Mutating a minibinder against a RidA family protein

The target is a RidA family protein from Halobacteria.

Target sequence: MRQIETSEVAPSSAPLSQAIVEGDLVFASGQIPREPDGTIITGDIKEQTAQVMENLSSILEESGSSLDNVIKSTVFLTDTEHFDGFNDMYAKYMNEPYPARSAFIVASLARTEIDVEVEVIAKIDE

Starting binder sequence: MSLREKIVEKAKEAAKEKAKEKGNPSYATAPVELSSEEDDEEYLAFARLRYVNGEPVYKIKVRKLK

In silico complex, binder last:
């Protein structure tokens, strides 16, 4: 089991790792639209999604993986109105075949200004 | 100027504008898109701006979408 950490993603004081590598799998913590300095992106869903996907990309690359190697995505949104904008931006980061995916509407995320969180499981190809 | 070069400049300007909105940032980031129907091209760029000794330093990621 190997802990992953990159300065391209803001550190957390919570008891979590940015990702854990076990065997050829990467388990990335759910990412929120936070810049490396900790600032929360409060713009529209497309801006928030872009920051989330960039955070995931940075973590996966540090793990020896990439967004192209994602096999499962789990998506949390705060309102059904966000699905179209989320999907539009998400698709620009992913390639076919798309990963397996679950998507949920939740009452709230860790902060009220956050509208999206995404966690992924990816493979390390060797 | 190519579409790819135009989006790099657009991303830098967007990140600069975000930095002004934040006041005194360590980082500012912005996604931008640009497309051309004539050339059937579309790009997404993501800019990161940070200041090192008062000088702006940019990191630009460009993704070709078609």
């Amino acid at each position: 089991m190997r802990q992953i950490e990159t300065s391209e993603v803001a550190p957390s004081s919570a008891p979590l790792s940015q990702a854990i590598v076990e065997g050829d799998l990467v388990f990335a913590s759910g990412q929120i639209p936070r810049e490396p300095d900790g600032t929360i992106i409060t713009g529209d869903i497309k801006e928030q999604t872009a920051q989330v996907m960039e955070n995931l990309s940075s973590i996966l690359e540090e793990s020896g993986s990439s967004l192209d190697n994602v096999i499962k995505s789990t998506v949390f949104l705060t309102d059904t109105e966000h699905f179209d904008g989320f999907n539009d931006m998400y698709a620009k980061y992913m390639n076919e075949p798309y990963p397996a995916r679950s998507a949920f509407i939740v009452a709230s995320l860790a902060r009220t200004e956050i509208d999206v969180e995404v966690e992924v499981i990816a493979k390390i190809d060797e | 100027m190519s579409l790819r070069e135009k989006i790099v400049e657009k991303a830098k300007e967007a990140a600069k504008e975000k930095a002004k909105e934040k006041g005194n940032p360590s980082y500012a980031t912005a996604p931008v898109e640009l497309s051309s129907e004539e050339d059937d091209e579309e790009y997404l760029a993501f800019a990161r701006l940070r200041y090192v000794n008062g000088e702006p330093v940019y990191k630009i990621k460009v993704r070709k979408l078609k």

Every structure and binding outcome described here comes from computational prediction, not measurement.

Problem: The starting binder is the first working design. Its Tyr27, in the first strand, rests on target Pro36 and Asp37, with a backbone hydrogen bond to the latter. Its Arg63, in the third strand, pairs with target Glu54 and touches Tyr93. Does Y27R+R63M damage the interface?

Solution: Yes, predicted binding suffers badly, and no reliable pose emerges. Losing a positive charge beside Glu54 may contribute, but either mutation could be responsible.

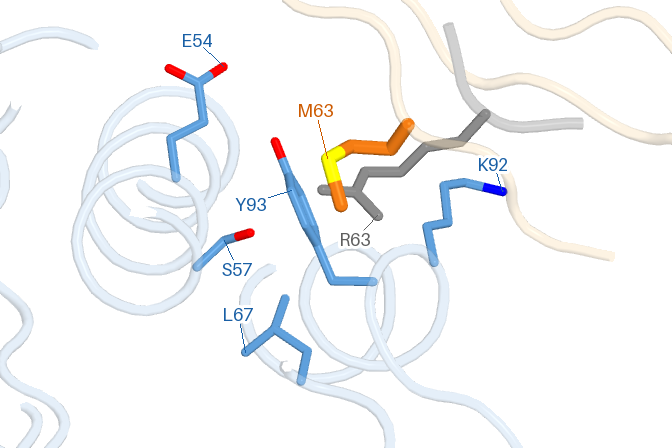
R63M near target Glu54 and Tyr93, with the old side chain gray, the new one orange and target residues blue. Only one of the repeated predictions is pictured each time, with dashes for its possible hydrogen bonds; the description keeps to bonds found in a majority of the models.

Problem: In the binder's third strand, Lys59 forms a salt bridge with target Glu8, and Leu65 leans on target Lys92. Does K59N+L65E favour binding or disfavour it?

Solution: The prediction strongly disfavours it, leaving the placement uncertain. Asparagine cannot keep the ion pair and glutamate is a poorer packing partner, so both are suspects.

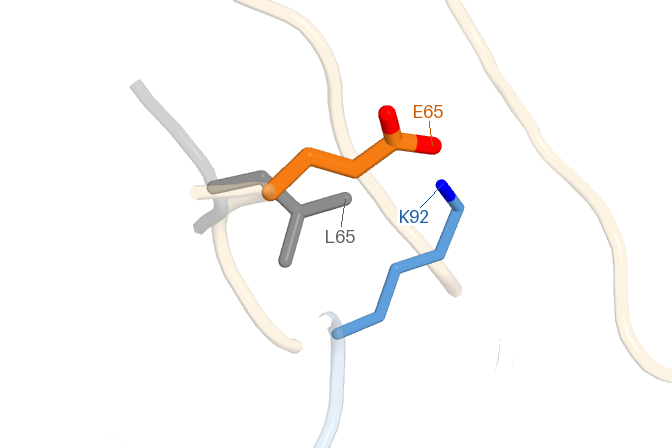
L65E beside target Lys92.

Problem: Binder Lys22, in the helix, bridges to target Glu35 and Asp37 and hydrogen-bonds to Thr39. Binder Glu33, in the first strand, pairs with target Lys92 but lies near the like-charged Asp88. Should K22Q+E33F be avoided?

Solution: Yes, predicted binding drops sharply, with no trustworthy pose. Removing charged partners from two sites at once is a plausible cause.

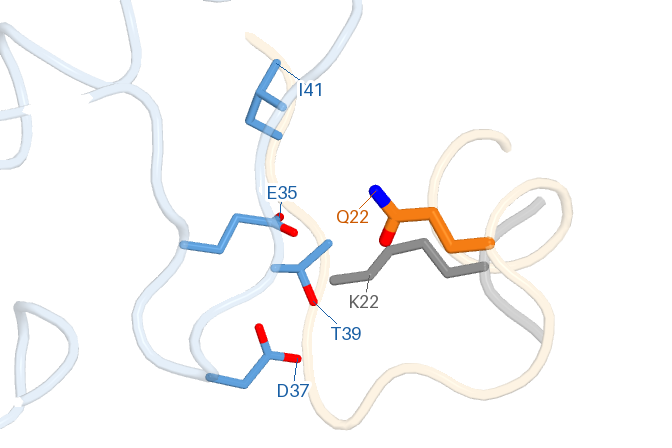
K22Q overlaid on the earlier pose, with target Glu35, Asp37 and Thr39.

Problem: Binder Tyr27 still lies on target Pro36 and Asp37, and binder Arg63 on target Glu54 and Tyr93. Does Y27I+R63D weaken binding?

Solution: Yes, greatly, in a prediction that finds no dependable arrangement. Aspartate could repel Glu54, so this mutant says little about isoleucine alone.

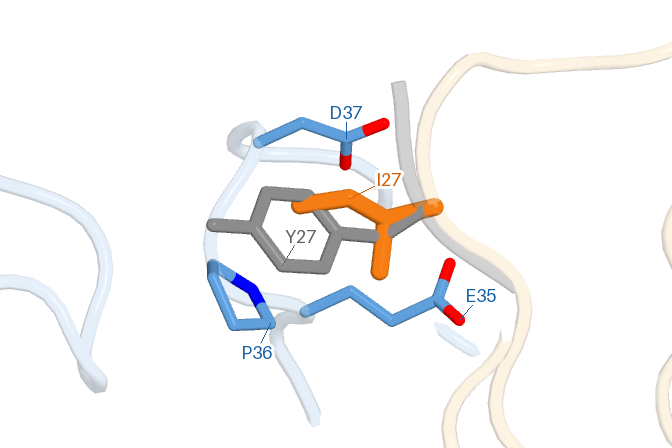
Y27I overlaid on the earlier pose, with target Glu35, Pro36 and Asp37.

Problem: Binder Tyr27 meets target Asp37 through its backbone as well as by packing. Does Y27P retain, exceed or fall short of the working design's binding?

Solution: It is predicted to fall far short, and its pose is unresolved. Proline lacks an amide hydrogen and restricts the backbone, which probably distorts the strand.

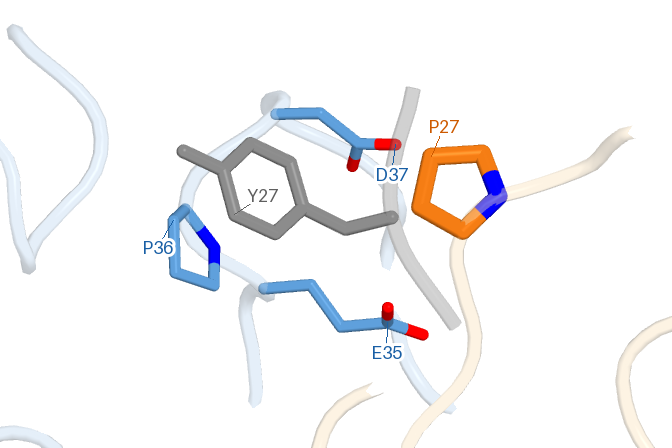
Y27P beside target Glu35, Pro36 and Asp37.

Problem: In the binder's first strand, Thr29 packs on target Glu35 and hydrogen-bonds to it and Gln51, while Pro31 touches target Glu47 and Ala50. Should T29S+P31V bind worse than the working design?

Solution: No, it is expected to bind better, and it becomes the working design. Ser29 keeps the hydrogen bonds to Glu35, and Val31 sits on Ala50. Binder Arg48 gains packing on target Pro36, while binder Glu42 and Phe46 lose target Lys92 and Ala50, respectively. Valine suits a strand better than proline, which may explain the gain, though neither mutation is tested alone.

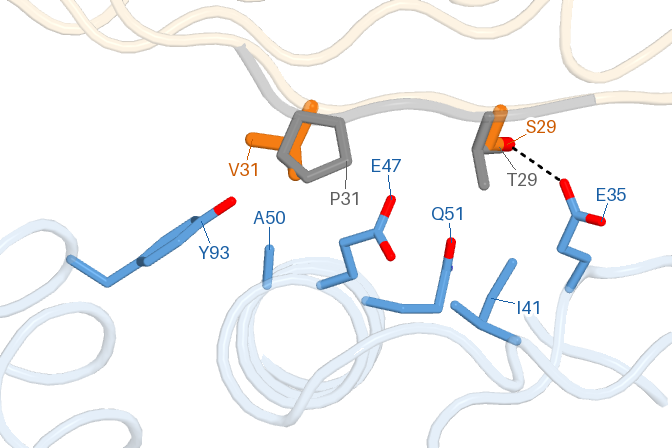
T29S+P31V with target Glu35, Glu47, Ala50 and Gln51.

Problem: Binder Tyr27 now packs only against target Pro36. Does Y27P damage this interface?

Solution: Yes, modelled binding again suffers severely, without a credible pose. A second background supports the inference that proline upsets the strand here.

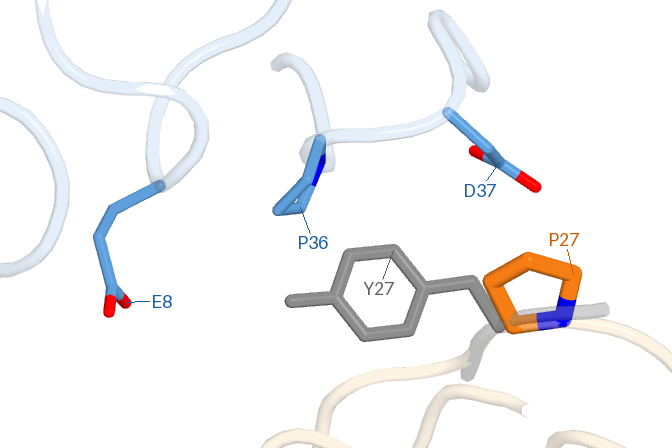
Y27P with target Glu8, Pro36 and Asp37.

Problem: Binder Ser26, in a loop, only grazes target Asp37, while binder Glu33 packs and pairs with target Lys92. Does S26R+E33V favour binding or disfavour it?

Solution: It heavily disfavours predicted binding, and no convincing complex forms. The lost Lys92 salt bridge is a candidate cause, but the bulky new arginine could also matter.

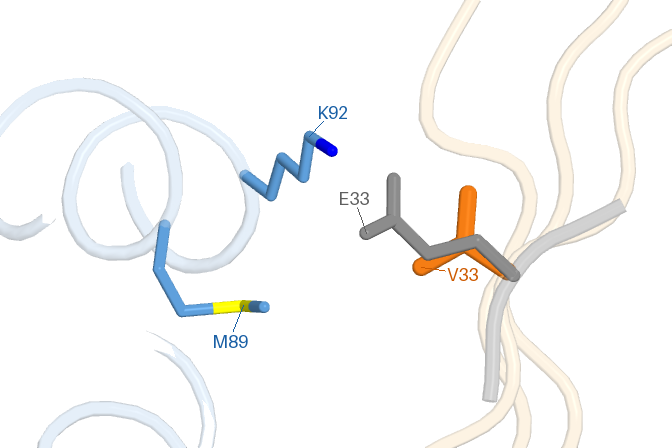
E33V overlaid on the earlier pose, with target Met89 and Lys92.

Problem: Should Y27Q, which replaces the binder's ring on target Pro36, be avoided?

Solution: Not necessarily; it is about neutral in the prediction, and the working design stays. The pose shifts, and Gln27 hydrogen-bonds to the backbone of target Ile40. Binder Lys22 loses target Glu35, Asp37 and Thr39, while binder Lys18, Ser29 and Val31 gain target Asp44, Glu47 and Met89, respectively. These exchanges seem to balance.

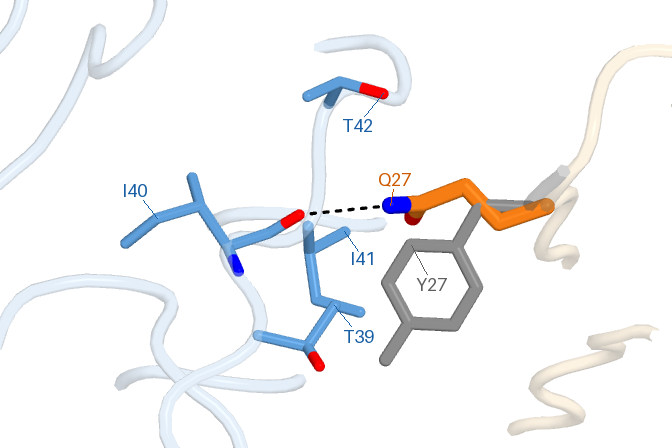
Y27Q with target Thr39 and Ile40, the old binder superposed on the new pose.

Problem: Binder Arg48, in the second strand, forms a salt bridge with target Glu8 and lies against Pro36. Does R48P weaken binding?

Solution: Yes, predicted binding is far weaker, with no settled pose. Proline removes the charge and reach of arginine and probably disturbs the strand too.

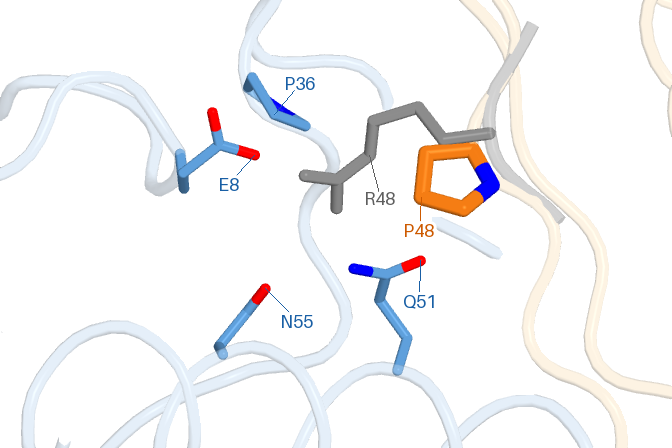
R48P overlaid on the earlier pose, with target Glu8 and Pro36.

Problem: With binder Tyr27 still resting on target Pro36, does Y27V retain, exceed or fall short of the working design's binding?

Solution: It exceeds it in the prediction and is carried forward. Val27 packs on both Pro36 and Asp37. Binder Arg50 gains a salt bridge to target Glu8, and binder Lys61 a hydrogen bond to target Ser57. A compact, strand-friendly side chain may let the sheet sit more snugly.

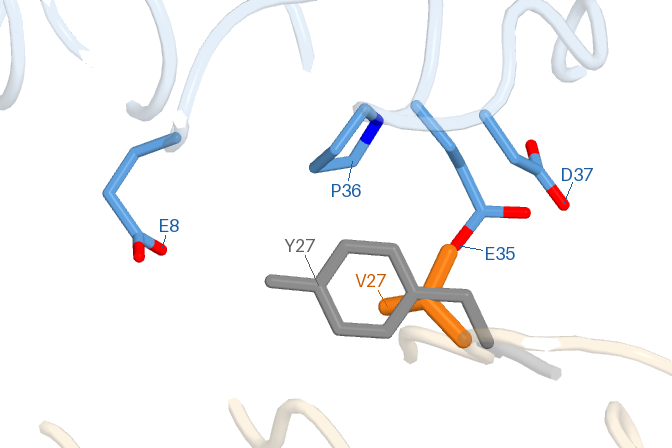
Y27V with target Glu8, Pro36 and Asp37.

Problem: Binder Arg48 now holds target Glu8 by both side chain and backbone, and still touches Pro36. Should R48N bind worse than the working design?

Solution: Yes, much worse, according to the model. The pose shifts, and Asn48 hydrogen-bonds to target Glu35 and Gln51. Binder Lys22 loses target Glu35, Asp37 and Thr39, and gains by binder Lys18, Val31 and Phe46 do not compensate. A short, neutral side chain apparently cannot replace the link to Glu8.

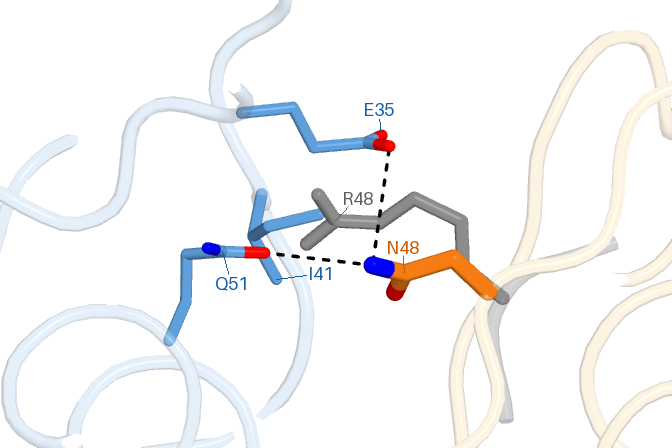
R48N with target Glu35 and Gln51, the old binder superposed on the new pose.

Problem: Binder Glu33 pairs with target Lys92, and binder Arg48 with target Glu8. Does E33M+R48V damage the interface?

Solution: Yes, computed binding suffers greatly, and the placement is unreliable. Given the other mutants at position 48, losing arginine may be enough, leaving the effect of methionine unknown.

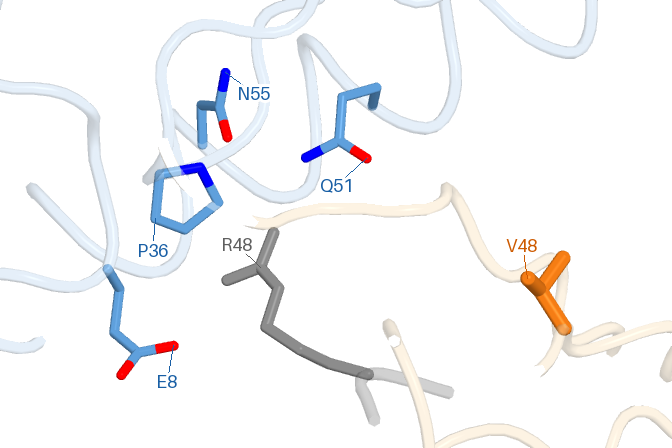
R48V overlaid on the earlier pose, with target Glu8 and Pro36.

Problem: Binder Val27 touches target Pro36 and Asp37. Binder Lys61, in the third strand, bridges to target Glu54 and Glu61 and hydrogen-bonds to Ser57. Does V27L+K61R favour binding or disfavour it?

Solution: Neither, the prediction suggests, so the working design stands. Leu27 adds packing on target Glu35, while Arg61 keeps both salt bridges and trades Ser57 for Ser58. Each mutation conserves its chemistry, probably explaining the tie.

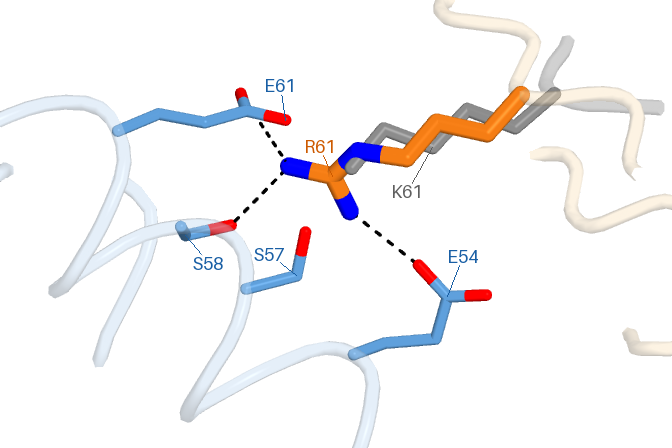
K61R with target Glu54, Ser57, Ser58 and Glu61.

Problem: Binder Lys22 engages target Glu35, Asp37 and Thr39, and binder Arg63 engages target Glu54 and Tyr93. Should K22R+R63K be avoided?

Solution: No, it boosts predicted binding and becomes the working design. Arg22 packs on Glu35 and Thr39, keeping only the Glu35 salt bridge. Lys63 leaves Glu54 and hydrogen-bonds to target Asn95 and the backbones of Lys92 and Tyr93. Binder Arg48 also gains a bridge to Glu35. These new bonds may account for the gain, but the credit cannot be divided between the mutations.

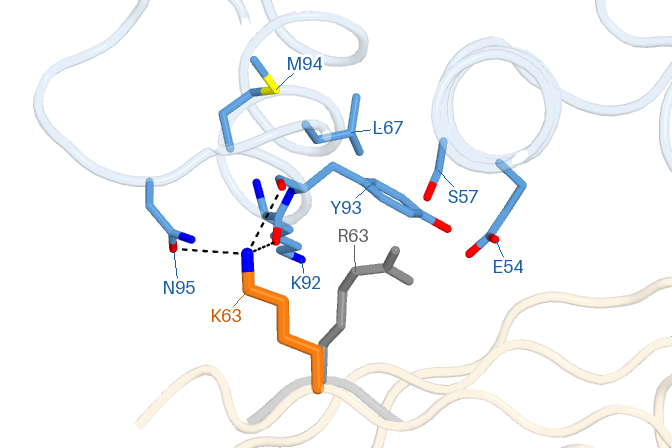
R63K with target Glu54, Lys92, Tyr93 and Asn95.

Problem: Binder Ile7, in the helix, has no lasting target contact, whereas binder Arg48 now pairs with target Glu8 and Glu35 and touches Pro36. Does I7V+R48N weaken binding?

Solution: Yes, the predicted loss is large, and the pose is left in doubt. R48N is the likelier cause, since it is harmful alone in an earlier background.

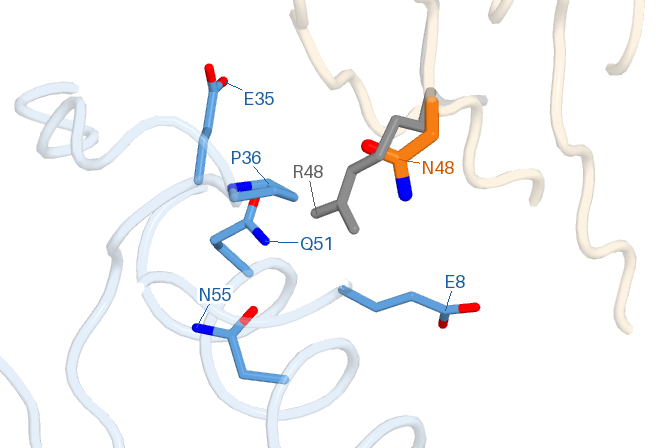
R48N with target Glu8, Glu35 and Pro36.

Problem: Binder Lys61 pairs with target Glu54 and hydrogen-bonds to Ser57. Does K61Y retain, exceed or fall short of the working design's binding?

Solution: It falls far short in the prediction. Tyr61 packs on target Tyr93, and binder Lys63 adds contacts with target Lys92 and Met94, but the bonds to Glu54 and Ser57 vanish. Since arginine is tolerated here, positive charge seems to matter more than aromatic packing.

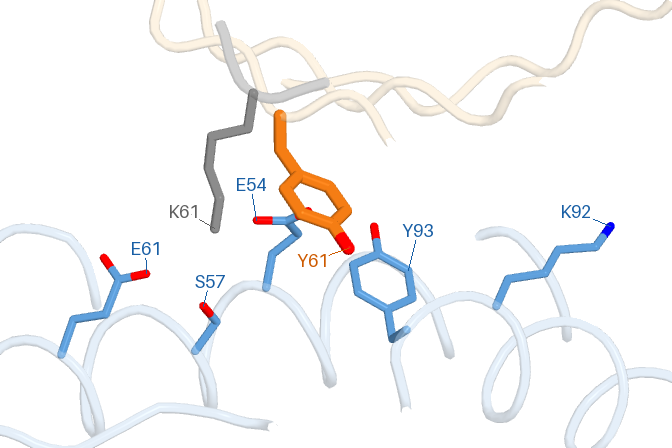
K61Y with target Glu54, Ser57 and Tyr93.

The best design overall carries K22R+Y27V+T29S+P31V+R63K. It is predicted to bind far better than the starting binder, with a confidently modelled interface.

Final binder sequence: MSLREKIVEKAKEAAKEKAKERGNPSVASAVVELSSEEDDEEYLAFARLRYVNGEPVYKIKVKKLK

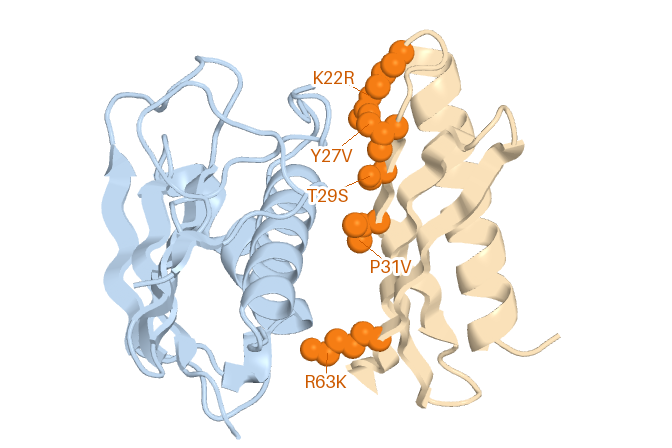
The final complex, with the target pale blue, the binder pale orange and the mutated side chains as orange spheres.

Against this largely acidic surface, the predictions favour long, positively charged binder side chains. The clearest cases are Arg48, between target Glu8 and Glu35, and lysine or arginine at position 61, facing target Glu54. Binder Arg50 and Lys59 also meet Glu8, Arg22 meets Glu35, Lys18 meets Glu47, and Lys63 reaches the target backbone at Lys92 and Tyr93.

Along the binder's first strand, they favour modest side chains: valine or perhaps leucine at 27 on target Pro36 and Asp37, serine at 29 bonding to Glu35, and valine at 31 on Ala50. Binder Leu44 and Phe46 pack on target Tyr93 and Glu54. Binder Glu33 and Leu65, both against target Lys92, look worth keeping, although they are only changed alongside other mutations.

The predictions disfavour proline at binder positions 27 and 48, and the uncharged replacements tried at 48 and 61. Evidence from paired mutations also cautions against removing the positive charge at 22, 59 or 63.